Shaping a minibinder for phosphopantetheine adenylyltransferase

The starting design is a helical, 63-residue minibinder set against phosphopantetheine adenylyltransferase from Boudabousia liubingyangii.

Target: MRLIYPGSFDPFTRGHLDLIQRALAFGLPLTVVVGHNPEKRYWFTPEERVELIRQSVAGAGLDGADRLTVEVHEGLLVSKYAQPGNVLIKGLRGARDLEDEAVQARFNREVGNLETLFLPSQASFSHISSSIVKQLAQLEVPLAPYVTKEVEAALTQKLAERKEHHD

Starting binder: MSPKEEFKLFLDKKFKFKLTPEEKEIFLKFYWDFIYDSDDDDYPDDKEKYKEFKKILKKYLEE

Predicted starting complex, target first:
């Protein structure tokens, strides 16, 4: 049995890290799938996102990290990961969408026999998203509560590069 | 074959319907983005089209 955790991770956050830690606590192999949609613009390349996830997990010293795989996928999740024994794992933040998440989880089951497990976000992480992190970074707010130091350094470098190109 | 074209072929084979090209685009946008972006505050970026997507999704799950 293998857990599948899909996301863009642009950038990776402490909310994502918390979910990985809790997923690994089941004692199962975990694949983190970095999704890349060629029609979307990202702050980080897929390779950068994979490396930041690996660095952040290593820096946190998570138990069971030897069972973690991080890889890029550009296609439909179900076309590669809908295999016997695979289960999606997703976080639920706040009150937003248990009904909506349940409907979409039901669709994944119908089209790919891919069951979904949900982990409610802990209250301390329920306010963290990649888009909020990007907004805070542009406002030069300290990011340590929201991202790992590896991700914070990468965000700082990315913003410096953008300023140089505009200057 | 692009992932978008692969998904459209999958929808045609699985459901053998009546999805207009516009409905396939709505379906592809929100299903794909949901898988990877549903934990982001910007998703969904078009709430009225998202309601339309949910109607399409529920219709096919009831059949």
């Amino acid at each position: 049995m293998r857990l599948i955790y899909p996301g863009s991770f642009d950038p990776f956050t402490r909310g994502h890290l918390d979910l990985i830690q809790r997923a690994l606590a089941f004692g199962l192999p975990l694949t983190v799938v970095v999704g890349h949609n060629p029609e979307k613009r990202y702050w980080f390349t897929p390779e950068e996102r994979v490396e930041l996830i690996r660095q952040s997990v290593a820096g946190a010293g998570l138990d069971g990290a030897d069972r973690l795989t991080v890889e890029v996928h550009e296609g439909l999740l179900v076309s590669k990961y809908a295999q016997p024994g695979n289960v999606l794992i997703k976080g639920l933040r706040g009150a937003r969408d248990l009904e909506d998440e349940a409907v979409q989880a039901r669709f994944n089951r119908e089209v790919g026999n891919l069951e979904t497990l949900f982990l409610p976000s802990q209250a301390s992480f329920s306010h963290i998203s990649s888009s909020i992190v990007k907004q805070l970074a542009q406002l030069e707010v300290p990011l340590a509560p929201y991202v790992t130091k590896e991700v914070e350094a990468a965000l700082t470098q990315k913003l410096a590069e953008r300023k140089e190109h505009h200057d | 074959m692009s992932p978008k074209e692969e998904f459209k072929l999958f929808l045609d084979k699985k459901f053998k319907f009546k999805l207009t090209p516009e409905e396939k685009e709505i379906f592809l946008k929100f299903y794909w983005d949901f898988i990877y972006d549903s934990d982001d505050d910007d998703y969904p970026d078009d709430k009225e089209k998202y309601k339309e997507f949910k109607k399409i999704l529920k219709k096919y799950l009831e059949e």

The binder's second helix rests Ile35 and Tyr36 against the target's Pro6, and the acidic stretch that follows reaches the target's Ser8, Lys40, Arg93 and Ser131. Its fourth helix lies along the target helix bearing Asp100, Val103 and Phe107.

Every structure and outcome here is computed, and none comes from a binding experiment. Each candidate mutates the template, meaning the best binder so far. Mutated residues always belong to the binder, and the partners they touch to the target.

1. What happens with D42E and L61K, where Asp42 grazes Ser131 and Leu61 lies against Arg106, Phe107 and Glu110? The candidate is predicted to bind worse. It has no reliable placement, so contacts cannot explain the result.

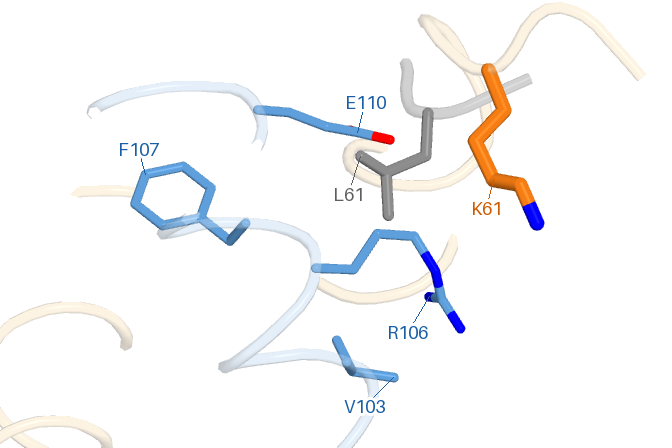
L61K beside the target's Arg106, Phe107 and Glu110, with the old side chain gray, the new one orange and target residues blue. Dashes in these pictures mark polar contacts in a single prediction; the text goes by what most predictions agree on, which may be fewer bonds.

2. Lys58 has no lasting partner, so does K58L matter? Predicted binding is improved, and this becomes the template. Leu58 meets the target's Val103, probably extending the fourth helix's hydrophobic face.

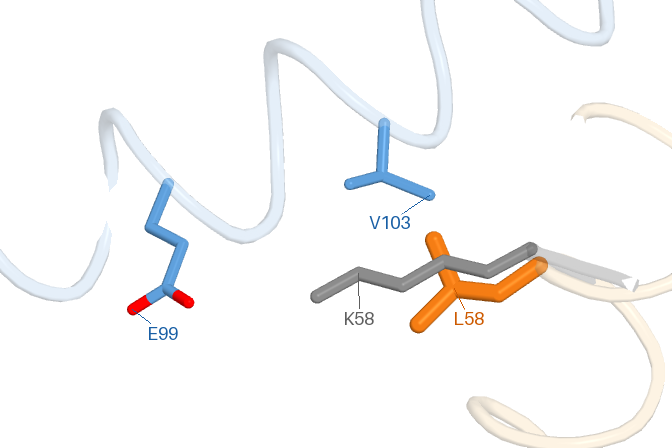
K58L with the target's Glu99 and Val103.

3. How do S38M, P44R and K54R fare, given that Ser38 hydrogen-bonds to Lys90 and Glu101, Pro44 has no regular partner, and Lys54 pairs with Asp100? The modelled interaction gets much weaker. Met38 touches Glu101 without those hydrogen bonds, Arg44 approaches the similarly charged Arg96, and Arg54 switches to Glu99. Lost bonds and repulsion may both contribute.

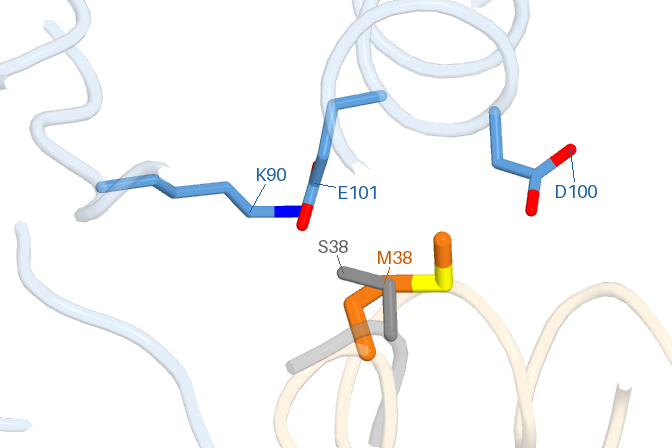
S38M among the target's Lys90, Asp100 and Glu101.

4. Phe34 touches Asp100, Glu101 and Gln104, Asp42 touches Ser131, and Tyr60 touches Phe107 and Val111, so what do F34G, D42E and Y60F do? The candidate is predicted to bind better, and all three carry forward. Gly34's backbone bonds to Lys90, Glu42 only brushes Ser131, and Phe60 adds Glu110. Removing a greasy ring from polar surroundings may help, but no mutation is isolated.

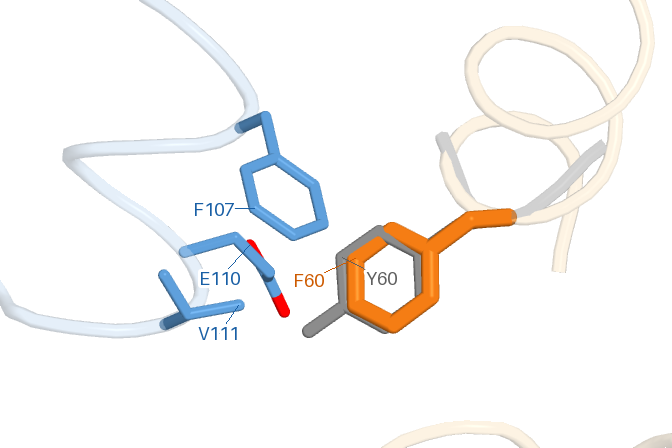
Y60F with the target's Phe107, Glu110 and Val111.

5. What of G34H and D41Q, where Gly34 bonds to Lys90, and Asp41 makes a salt bridge to Arg93 and a hydrogen bond to Ser129? Predicted binding is sharply reduced. His34 adds hydrogen bonds to Glu101 and Gln104, but Gln41 merely touches Arg93, and the binder's Ser38 and Asp39 lose bonds. The pair may unsettle the acidic loop.

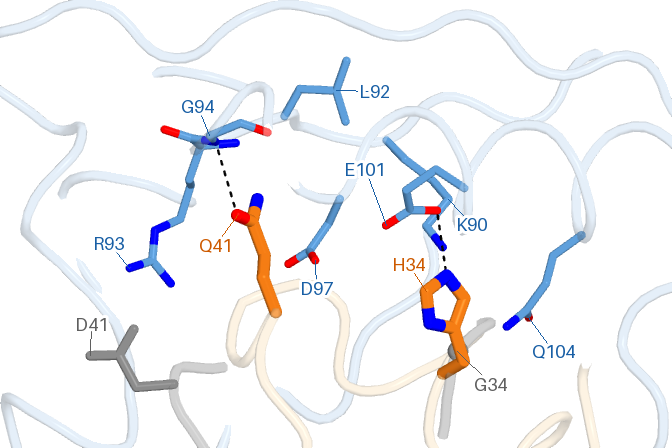
G34H and D41Q near the target's Lys90, Arg93, Glu101 and Gln104.

6. How does the template respond to F7Y, F10L, W32Q and K54M, with Phe7 on Leu76, Phe10 on Val111, Trp32 across Gly35, His36, Asn37 and Leu76, and Lys54 paired with Asp100? It is predicted to bind far worse, and its position becomes uncertain. Losing tryptophan's broad surface is one plausible cause.

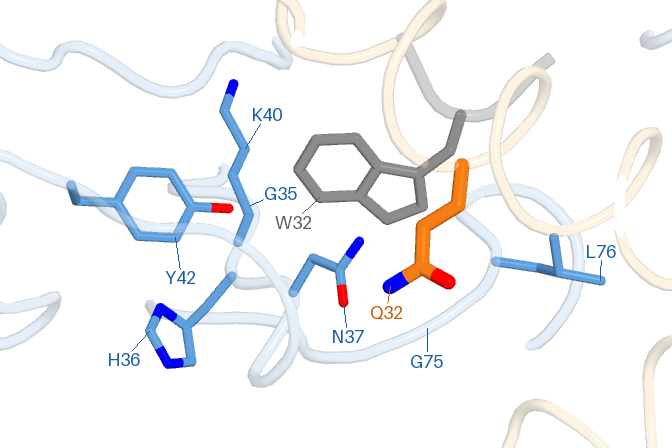
W32Q beside the target's Gly35, His36, Asn37 and Leu76.

7. What does F27L do to a binder whose Phe27 rests on Phe107? The modelled interaction gets weaker. Leu27 keeps no lasting contact, suggesting that it takes the longer aromatic side chain to reach the target's ring.

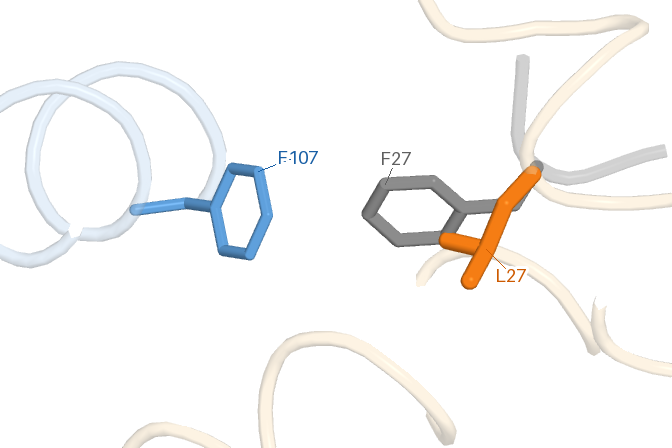
F27L and the target's Phe107.

8. Leu61 now sits against Val103 and Arg106, so how does L61A compare? Predicted binding is reduced. Ala61 still touches Arg106 but loses Val103, probably because a methyl group covers too little of this surface.

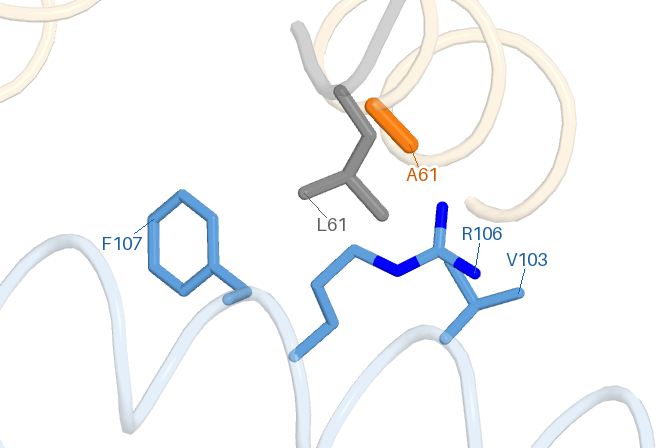
L61A with the target's Val103, Arg106 and Phe107.

9. What if L61W replaces that same leucine while Y50N replaces a tyrosine hydrogen-bonded to Asp100? This candidate is predicted to bind worse. Asn50 falls out of contact, Trp61 lies on Arg106, Phe107 and Glu110, and the binder's Leu58 leaves Val103. Either mutation could be responsible.

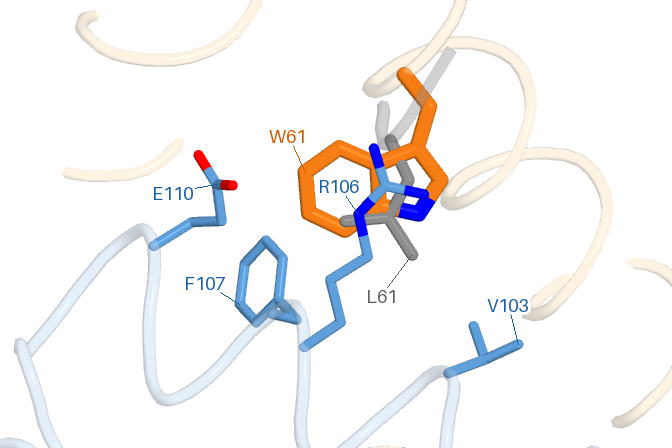
L61W among the target's Val103, Arg106, Phe107 and Glu110.

10. Where do K4P, D33E, D41F and L61F lead, when Lys4, Asp33 and Asp41 form salt bridges with Glu39, Lys40 and Arg93 respectively, and Leu61 touches Val103 and Arg106? Predicted binding is essentially unchanged, and the template stays. Pro4 hardly reaches Glu39, Glu33 keeps its bridge, Phe41 meets Ser129 and Ile132, and Phe61 meets Arg106, Phe107 and Glu110. New packing may offset the lost charge pairs.

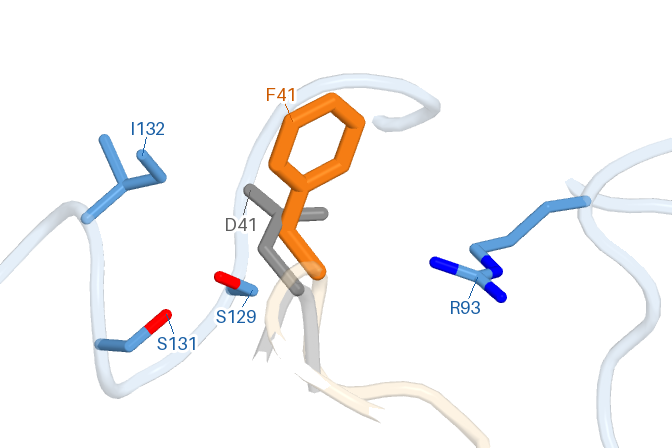
D41F near the target's Arg93, Ser129 and Ile132.

11. With Leu57 nestled against Val103 and Phe107, what is the effect of L57Y? The modelled interaction gets weaker. Tyr57 adds Arg106, but the binder's Leu58 and Leu61 both lose Val103, as though the larger ring crowds its neighbors away.

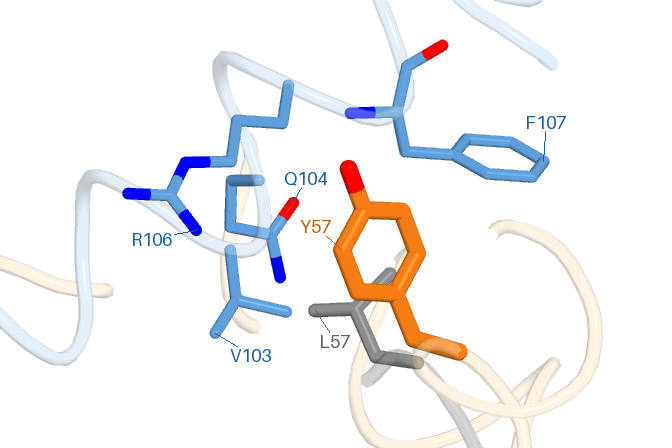
L57Y with the target's Val103, Arg106 and Phe107.

12. What follows from K14N, L28M, K54M and L57K, where Lys14 grazes Val111, Leu28 grazes Leu76, Lys54 pairs with Asp100, and Leu57 covers Val103 and Phe107? Predicted binding is greatly reduced. Asn14 touches Val111, the methionines make little contact, and Lys57 trades Phe107 for a salt bridge to Asp100. A charge in the hydrophobic patch is a likely cost.

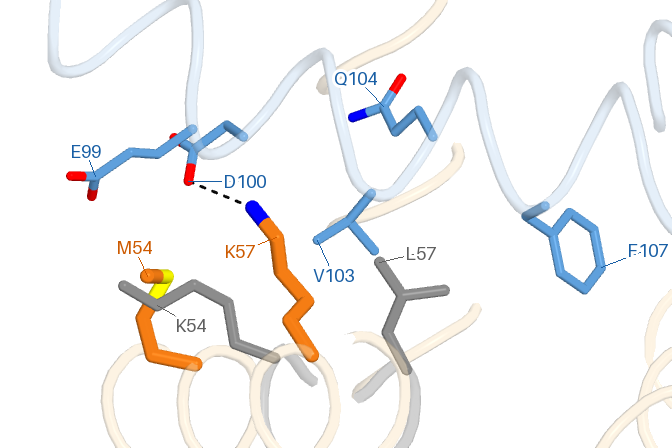
L57K and K54M beside the target's Asp100, Val103 and Phe107.

13. Asp33 and Asp37 both pair with Lys40, Asp37 also bonds to Ser8, and Lys54 pairs with Asp100, so what comes of D33E, D37Q and K54A? The candidate is predicted to bind much worse and finds no dependable orientation. Since candidate 10 tolerates D33E, suspicion falls on the charges removed at binder positions 37 and 54.

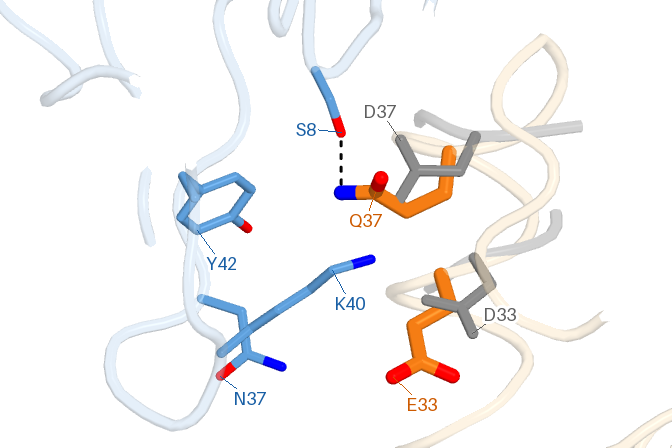
D37Q and D33E near the target's Ser8 and Lys40.

14. How about F10L, K14N, P44K and K54M, with Phe10 on Val111, Lys14 just reaching it, Pro44 unengaged and Lys54 paired with Asp100? The modelled interaction gets stronger, giving a new template. Leu10 meets Phe107, Asn14 meets Val111, Lys44 forms a salt bridge with Asp97, and Met54 lies on Asp100 and Val103. The binder's Glu6 also bonds to Leu76's backbone. The new charge pair and packing may share the credit, and the earlier setbacks involving K14N or K54M probably depend on their companion mutations.

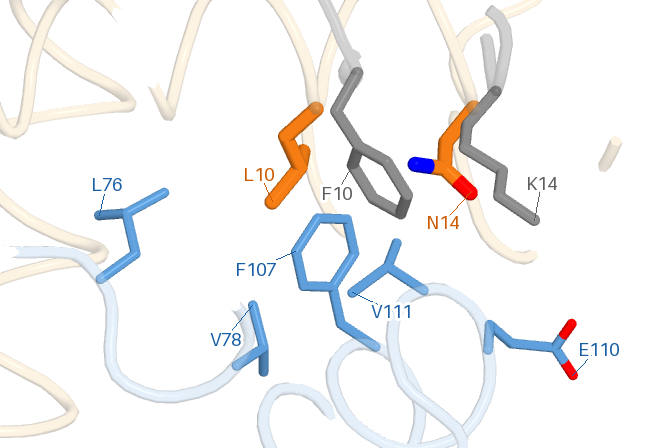
F10L and K14N with the target's Leu76, Phe107 and Val111.

15. What do F15L, Y36S and D40Y bring, given that Phe15 touches Phe107, Tyr36 fits against Pro6, Gly7 and Gly35 while bonding to Ser8 and Gly75, and Asp40 bonds to Ser131? Predicted binding is greatly reduced, and the binder shifts. Leu15 retains Phe107, but Ser36 makes only glancing contacts and Tyr40 moves to Arg93. The changes at 36 and 40 probably remove anchors.

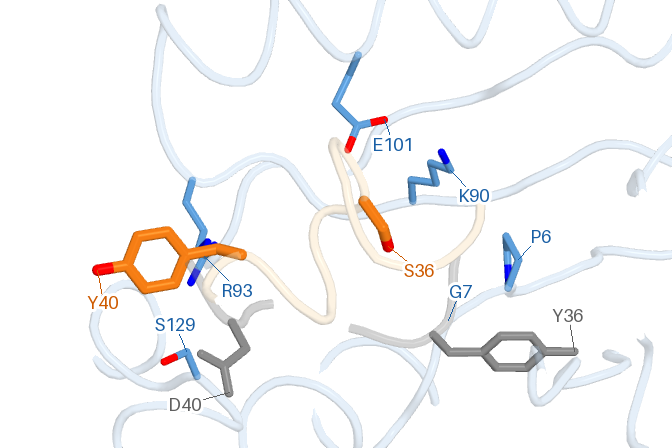
Y36S and D40Y near the target's Pro6, Gly7 and Arg93, with the old binder laid onto the new pose.

16. Met1 skims Glu74, Phe15 touches Phe107, Ile35 sits on Pro6 and Leu77, and Leu57 meets Val103, Gln104 and Phe107, so how do M1I, F15N, I35H and L57W fare? The modelled interaction gets far weaker, with no trustworthy placement. Polar groups at hydrophobic sites, or bulk at binder position 57, could be to blame.

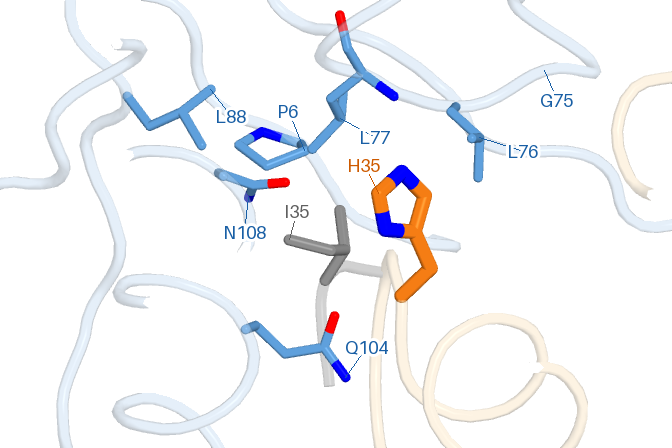
I35H among the target's Pro6, Leu77 and Leu88.

17. Do P3I and L28M make a difference, when Pro3 only brushes Asn37, Glu74, Gly75 and Leu76, and Leu28 only brushes Leu76? The candidate is predicted to bind better, and both are kept. Ile3 settles against Asn37 and Glu74, while the binder's Phe7 and Leu10 gain Leu76. Met28 has no lasting partner, so a better-seated first helix seems the likelier explanation, though neither mutation is tested alone.

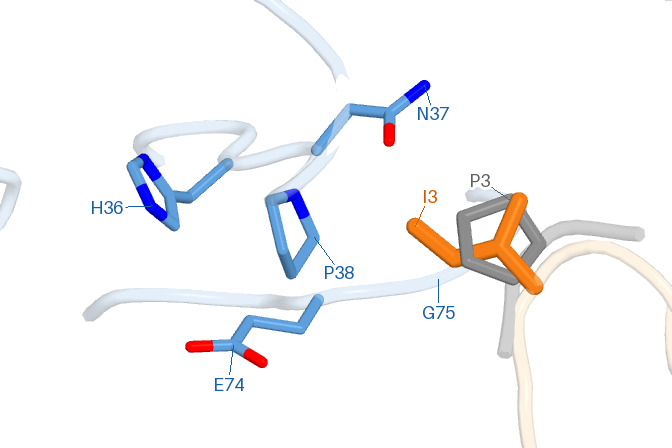
P3I beside the target's Asn37 and Glu74.

18. What results from E6D, D33E, E42L and F53R, where Glu6 bonds to Leu76 and Ser79, Asp33 pairs with Lys40, Glu42 touches Ser131 and Phe53 touches Gln104? Predicted binding is steeply reduced. No clear binding position emerges, so a shorter reach at binder position 6 or a new charge at 53 are only guesses at the cause.

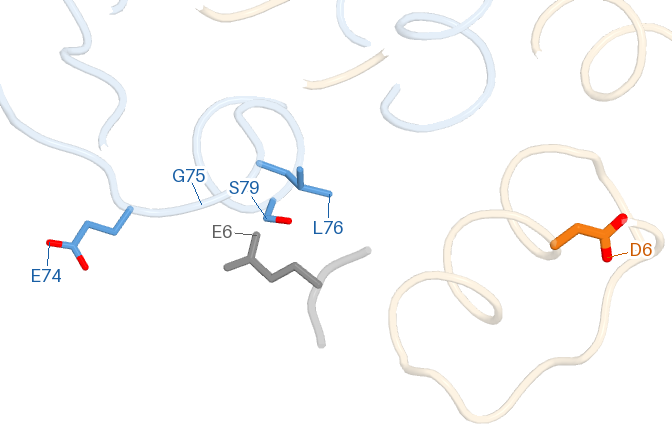
E6D near the target's Gly75, Leu76 and Ser79, with the variant laid onto the earlier design's pose.

The best design is candidate 17, which has a confidently modelled interface and is predicted to bind far better than the start. It carries P3I, F10L, K14N, L28M, F34G, D42E, P44K, K54M, K58L and Y60F.

Final binder: MSIKEEFKLLLDKNFKFKLTPEEKEIFMKFYWDGIYDSDDDEYKDDKEKYKEFMKILLKFLEE

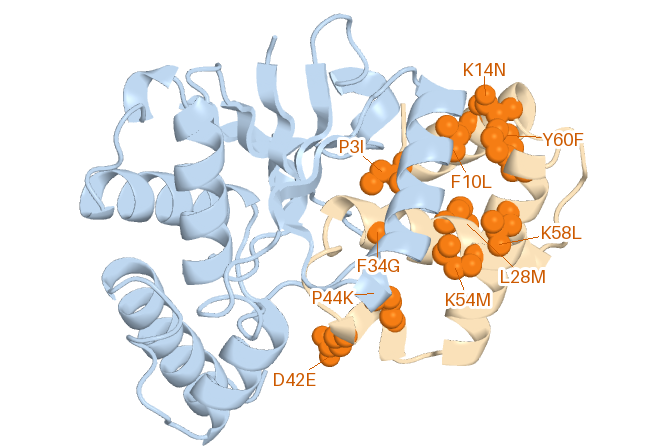
The final complex, with the target pale blue, the binder pale orange and side chains that differ from the start as orange spheres.

The predictions favor a well-fitted hydrophobic face against the target's Val103 and Phe107. Single mutations give the clearest evidence, supporting the binder's Phe27 and leucines at 57, 58 and 61. Size matters in both directions: leucine at 27 and alanine at 61 appear too small, and tyrosine at 57 too large.

Combined mutations suggest the rest, less firmly. The predictions favor keeping the binder's Trp32, Ile35 and Tyr36 as large packing groups around the target's Gly35 and Pro6. They also favor a polar loop, with the binder's Asp37 facing Ser8 and Lys40 and its Asp40 facing Ser131. Isoleucine at binder position 3, glycine at 34, lysine at 44 and methionine at 54 all appear in improved combinations. The changes to avoid are adding charge to the hydrophobic face, shrinking the aromatic anchors and swapping the loop's small hydrogen-bonding residues for bulky ones.